# Mutating a minibinder against a pyridoxamine 5'-phosphate oxidase family protein

A phenylalanine on a helix of the target, a pyridoxamine 5'-phosphate oxidase family protein, meets two helices of a 67-residue minibinder at once. The loop joining those helices reaches over to a neighbouring surface. All structures and binding effects here are computed predictions, not measurements.

Target sequence: MEDHARELLSRPIVGQLGYMGMDGYPKVNPTWFLFTDGEIQVASPPNAFKSRSLRLNPRAVLTVSTLEYPHKIASASGTVSVEVLEEKRRVEFVERVASRYLTPEQTRDYIAGWIKGGSPGDGDLLRLRIERMRFTDTGS

Starting binder: SIREILEDLYEIYRSDVEESRSGAPDLHRFTESDFEDLVRTFARLSGLDVDEARRLFEAYIAYMESQ

The two are predicted to dock like this:
């Protein structure tokens, strides 16, 4: 049921982003994400391996699952576009995403620690346009 | 060219290591597994076998970081 999948993707559950690596092997990266406007958005470091891999093969899946039995599992699959995310927009986006998973105090500390470590610079925004959704409830 | 591929993959390496050291907001930290991803990519793009690719990539990194 697509409504159930959307509900689960709206929860602050760490996503597992699956994609095909440039080395020819499938990869699964844990990531925070934003589910908004019918797409999944992920921040990526500039020129990252996953960004470069997705430019070559844009097919990807993001899945979330609950830890408690019976498990609920949602997957969103489709194609990724990679956009440059200018530094100020990058910091704003990362803060918005972090606030889904962290308290306000933790979010402030997280962003402050990042900026104190040097200039963040530009990064990439991975936009997964969702073409298919799947939902499984192991207790049904 | 092999040199261009090497330069390109070095830039990925340097960026990923820098992001990990800076405390950048990323659940994925650069590890030995990520290094091997770059080595395999270099081998695939260059036509070198994996052991030769690793040796050359490691040598290039050491050279660049000694500058």
């Amino acid at each position: 049921m697509e409504d159930h999948a959307r509900e689960l993707l709206s929860r602050p559950i760490v996503g597992q982003l699956g994609y095909m690596g440039m080395d020819g092997y499938p990869k699964v990266n844990p990531t925070w994400f934003l589910f908004t406007d019918g797409e999944i958005q992920v921040a990526s470091p500039p020129n990252a391996f996953k960004s470069r891999s997705l430019r070559l093969n844009p097919r990807a899946v993001l899945t979330v699952s609950t830890l408690e039995y019976p498990h609920k599992i949602a997957s969103a699959s489709g194609t990724v576009s990679v956009e440059v995310l200018e530094e100020k927009r990058r910091v704003e986006f990362v803060e918005r995403v972090a606030s889904r998973y962290l308290t306000p105090e933790q979010t402030r500390d997280y962003i402050a620690g990042w900026i104190k470590g040097g200039s963040p610079g530009d990064g990439d925004l991975l936009r997964l346009r969702i073409e298919r959704m799947r939902f499984t409830d192991t207790g049904s | 060219s092999i040199r261009e591929i090497l330069e390109d993959l070095y830039e990925i390496y340097r960026s990923d290591v820098e992001e990990s050291r800076s405390g950048a907001p990323d659940l994925h930290r650069f590890t030995e597994s990520d290094f091997e991803d770059l080595v395999r990519t270099f081998a695939r793009l260059s036509g070198l076998d994996v052991d030769e690719a690793r040796r050359l990539f490691e040598a290039y990194i050491a050279y660049m970081e000694s500058q």

That phenylalanine is the target's F49. Each design makes one mutation in the running best, which is initially the starting binder.

## The two helices around target F49

Q: What does D37Y, in binder helix 2, do?

A: Predicted binding is greatly reduced. D37 lies against target F49 and forms a salt bridge with target K27, although it is also near the target's negative D23. With tyrosine, the binder cannot be placed reliably. The ring is probably too bulky for this spot.

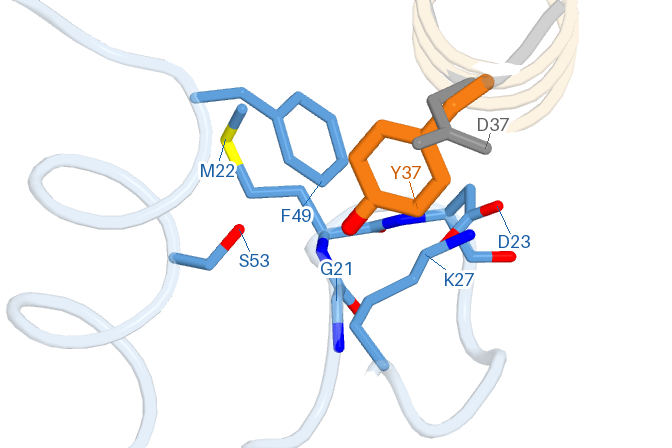
D37Y laid onto the earlier design's pose, with the old side chain gray, the new one orange, and target residues including D23, K27 and F49 blue. Throughout, dashed lines are the polar contacts of just the one model drawn; the text goes by what most predictions agree on, which may be fewer bonds.

Q: How does E11Q, in helix 1, fare?

A: Predicted binding is essentially unchanged. Neither side chain keeps a contact with the target, so the charge appears dispensable. E11 stays.

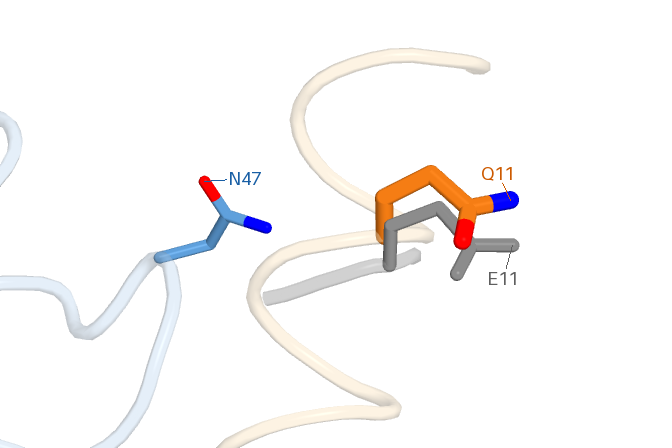
E11Q with target N47.

Q: What follows from R44H in helix 2?

A: The design comes out behind in the prediction. Arginine donates a hydrogen bond to the backbone of target M22, whereas histidine only rests against target D23, perhaps lacking the reach for that bond.

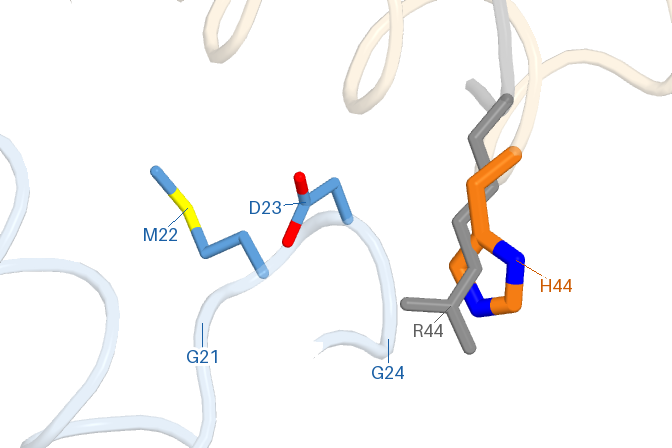
R44H with target G21, M22, D23 and G24.

Q: What about I12Y in helix 1?

A: It falls far behind in the prediction. Isoleucine nestles against target F49 and R52, and tyrosine leaves no trustworthy binding arrangement. A large ring with a polar tip may not fit there.

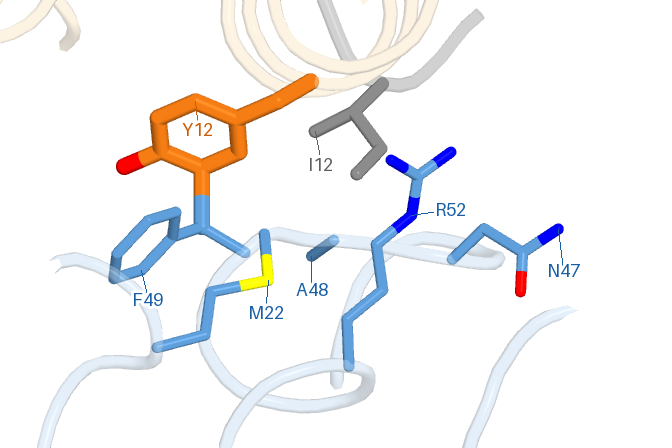
I12Y with target residues including F49 and R52.

Q: And I12K at the same position?

A: Predicted binding is again sharply reduced, and the binder's placement is uncertain. Lysine would put a positive charge beside target R52. Together, the two mutations suggest a preference for a compact, nonpolar side chain.

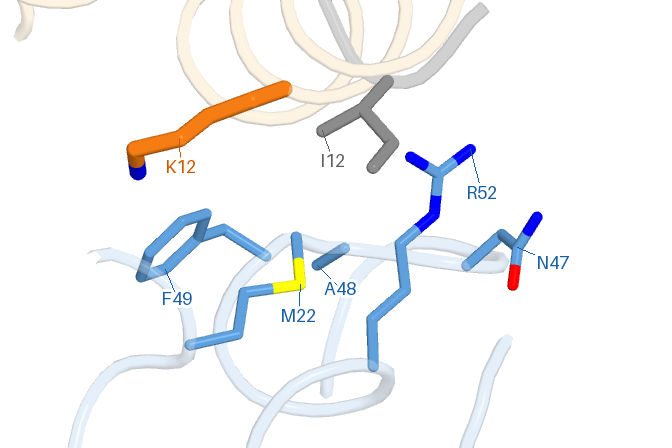
I12K with target residues including A48, F49 and R52.

Q: What happens with S22G at the end of helix 1?

A: The prediction is about level. Serine only grazes target G113, W114 and G117, and glycine still grazes W114, so there seems little to lose. S22 stays.

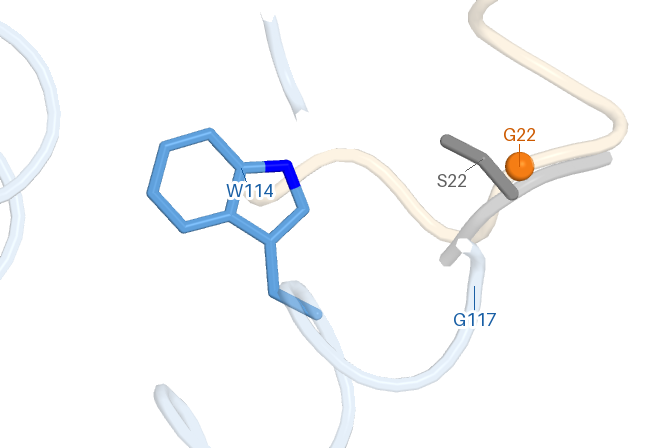
S22G with target W114 and G117.

Q: How does R40K, in helix 2, compare?

A: Predicted binding is reduced. Arginine lies against target D23 and Y25 and forms a salt bridge with D23, despite the target's positive K27 nearby. Lysine merely brushes D23. Charge alone seems insufficient, as arginine's broad, flat tip also offers packing surface and several hydrogen-bond donors.

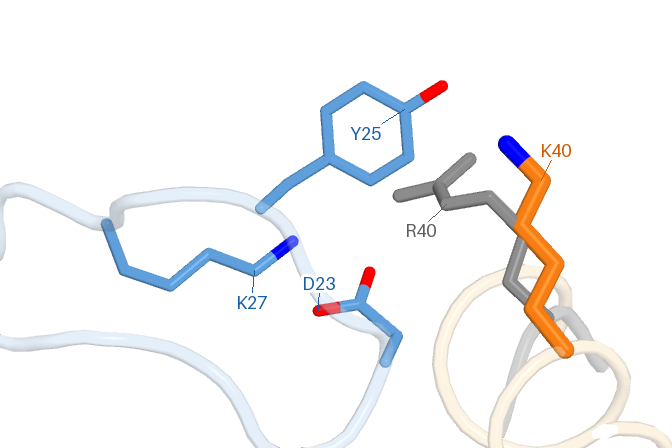
R40K with target D23, Y25 and K27.

Q: What does T41A do, one residue along?

A: It leaves predicted binding about the same. Alanine loses threonine's hydrogen bond to the backbone of target D23, but touches both D23 and M22. New contacts, binder L9 with target M22 and binder R44 with target G24, may compensate. T41 stays.

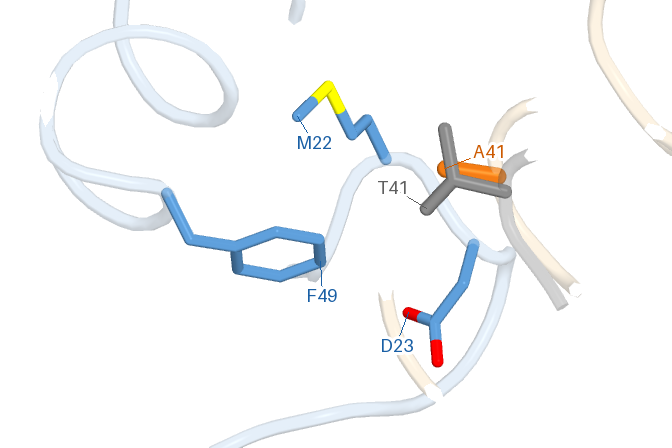
T41A with target M22, D23 and F49.

## The connecting loop and the helix flanks

Q: What is the effect of L27N in the binder's loop?

A: This design comes out behind in the prediction. Leucine sits on a largely nonpolar patch formed by target V14, P30, T31 and W32. Asparagine is similar in size but holds no lasting contact, presumably because its amide favors water.

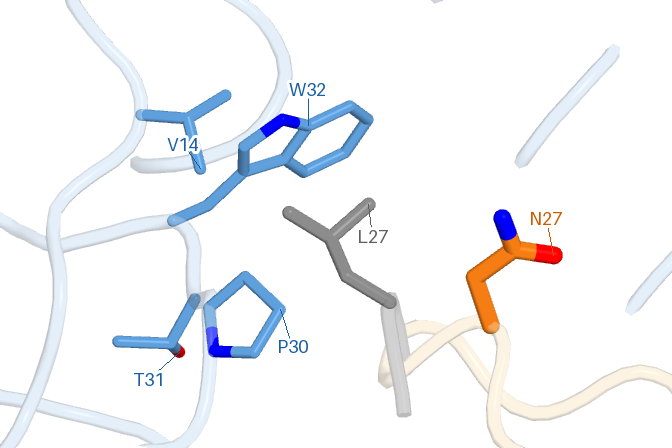
L27N with target V14, P30, T31 and W32.

Q: How does D16N, in helix 1, turn out?

A: Predicted binding hardly moves. Aspartate skims target A48 and F49, while asparagine hydrogen-bonds to the backbone of target N47. Binder A24 gains contact with target W114, but binder I12 loses target F49, so the changes may cancel. The starting binder remains the running best.

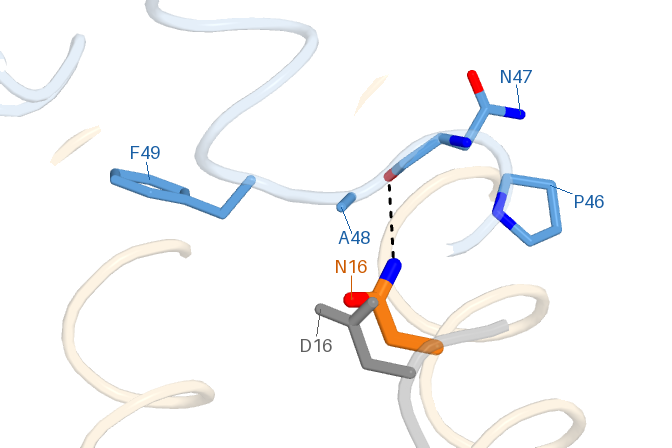
D16N with target P46, N47, A48 and F49.

Q: What comes of L45F in helix 2?

A: Predicted binding is improved. Leucine has no consistent target contact, whereas phenylalanine reaches target L56. The longer side chain probably extends the interface by covering more nonpolar surface. L45F enters the running best.

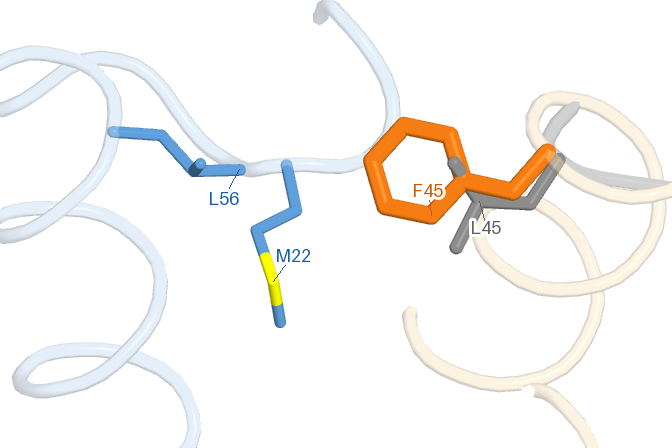
L45F with target M22 and L56.

Q: With F45 in place, what does D16R do in helix 1?

A: It reduces predicted binding. Arginine presses against target A48, which aspartate only skims, and binder S15, T41 and R44 gain contacts. However, binder I12, E19 and L27 lose their packing against target F49, P46 and V14, respectively. D16N also gives up the F49 contact at no net cost, so the wider rearrangement around the long arginine is the likelier cause.

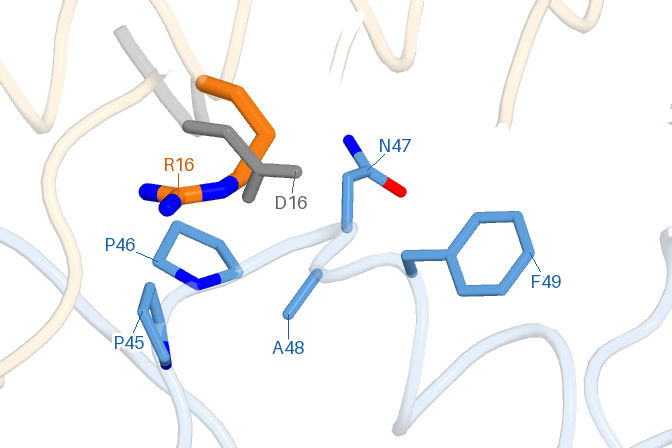
D16R with target residues including P46, A48 and F49.

Q: How does A24G, in the loop, fare?

A: It comes out ahead in the prediction. Alanine rests on target W114, while glycine only brushes W114 and Y110. Elsewhere, binder D16 gains a hydrogen bond to the backbone of target F49, and binder E19 loses target P46. The local contacts do not explain the gain, though glycine's flexibility may let the loop settle better. A24G is carried forward.

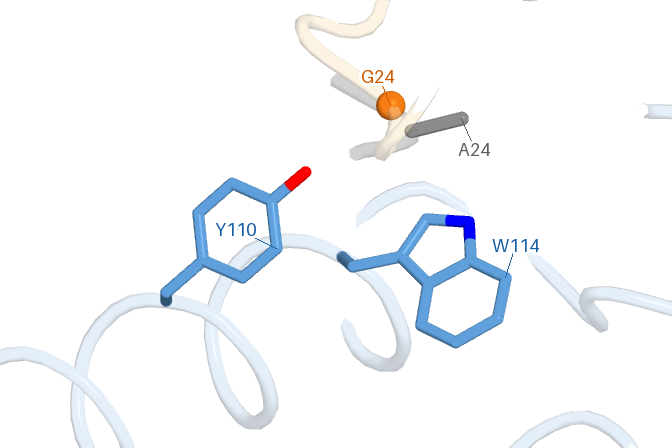
A24G with target Y110 and W114.

Q: What about D26F in the same loop?

A: Predicted binding is reduced. In the running best, aspartate touches target P45 and forms a salt bridge with target K50. Phenylalanine instead meets target W32, A43 and V94, with a backbone hydrogen bond to target Y110. Meanwhile, binder L27 loses target V14 and P30, and binder D16 loses its bond to target F49. The new packing apparently fails to repay these losses.

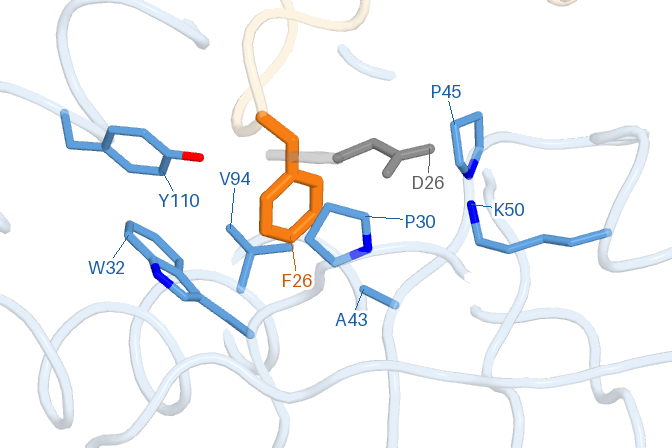
D26F with target residues including W32, P45, K50 and V94.

## Helix 2 and the target's M22 to K27 stretch

Q: What does R44K do in helix 2?

A: Predicted binding is roughly unchanged. Lysine keeps both the hydrogen bond to the backbone of target M22 and the contact with target D23, though binder R40 packs less against D23. Alongside R44H, this suggests that position 44 needs a long, flexible donor. R44 stays.

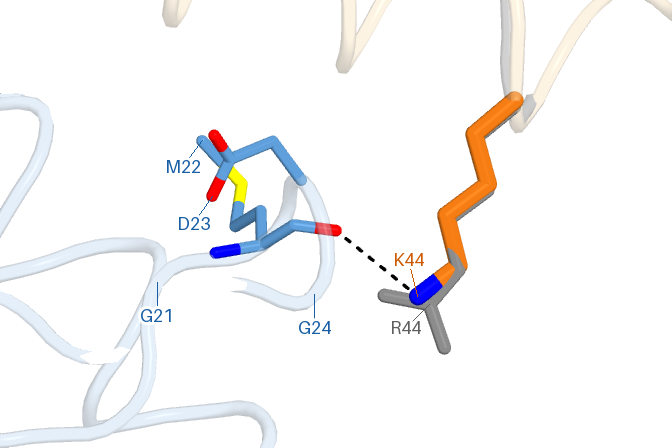
R44K with target G21, M22, D23 and G24.

Q: How does D37S, in the same helix, compare?

A: The design moves ahead in the prediction. Serine hydrogen-bonds to target D23 and K27 and still touches target F49. It gives up the salt bridge to K27, but no longer sets a negative charge beside D23. That relief, achieved without tyrosine's bulk, plausibly outweighs two further losses: binder P25's contact with target Y110 and binder T41's bond to the D23 backbone. D37S is kept.

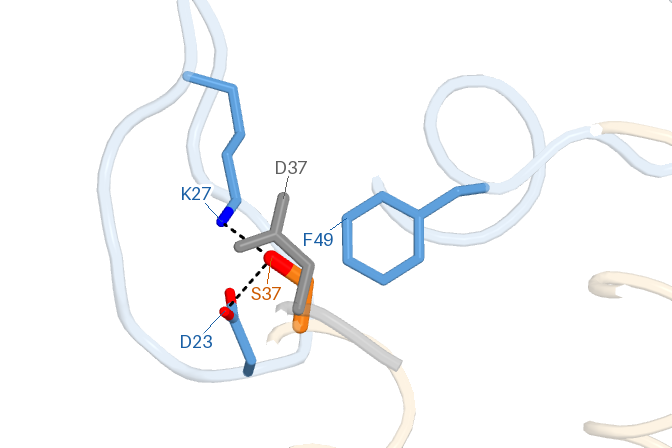
D37S with target D23, K27 and F49.

## The whole interface

The best design combines A24G, D37S and L45F. It comes out far ahead of the starting binder in the prediction, and its interface is modelled with confidence.

Final binder: SIREILEDLYEIYRSDVEESRSGGPDLHRFTESDFESLVRTFARFSGLDVDEARRLFEAYIAYMESQ

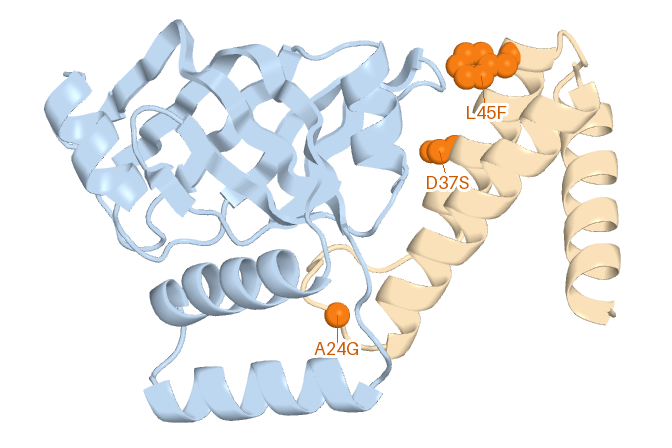
The final complex, with the target pale blue, the binder pale orange, and the mutations A24G, D37S and L45F as orange spheres.

The predictions favor nonpolar side chains sized to their sites: isoleucine at binder position 12, joining L38 against target F49; leucine at 27 on the patch around target W32; and phenylalanine at 45, reaching target M22 and L56. In the binder's loop, they prefer glycine at 24 and aspartate at 26, the latter opposite target K50.

Around target D23, they favor a small, neutral hydrogen-bonding residue at 37, arginine at 40, and arginine or lysine at 44. Salt bridges from binder D8 and E19 to target R52 and R90 also appear in the final model, though no mutation tests them.

The predictions argue against tyrosine at 12 or 37, lysine at 12 or 40, arginine at 16, phenylalanine at 26, asparagine at 27 and histidine at 44. Added bulk appears to help where it reaches unused nonpolar surface, and to hurt where it disturbs existing contacts.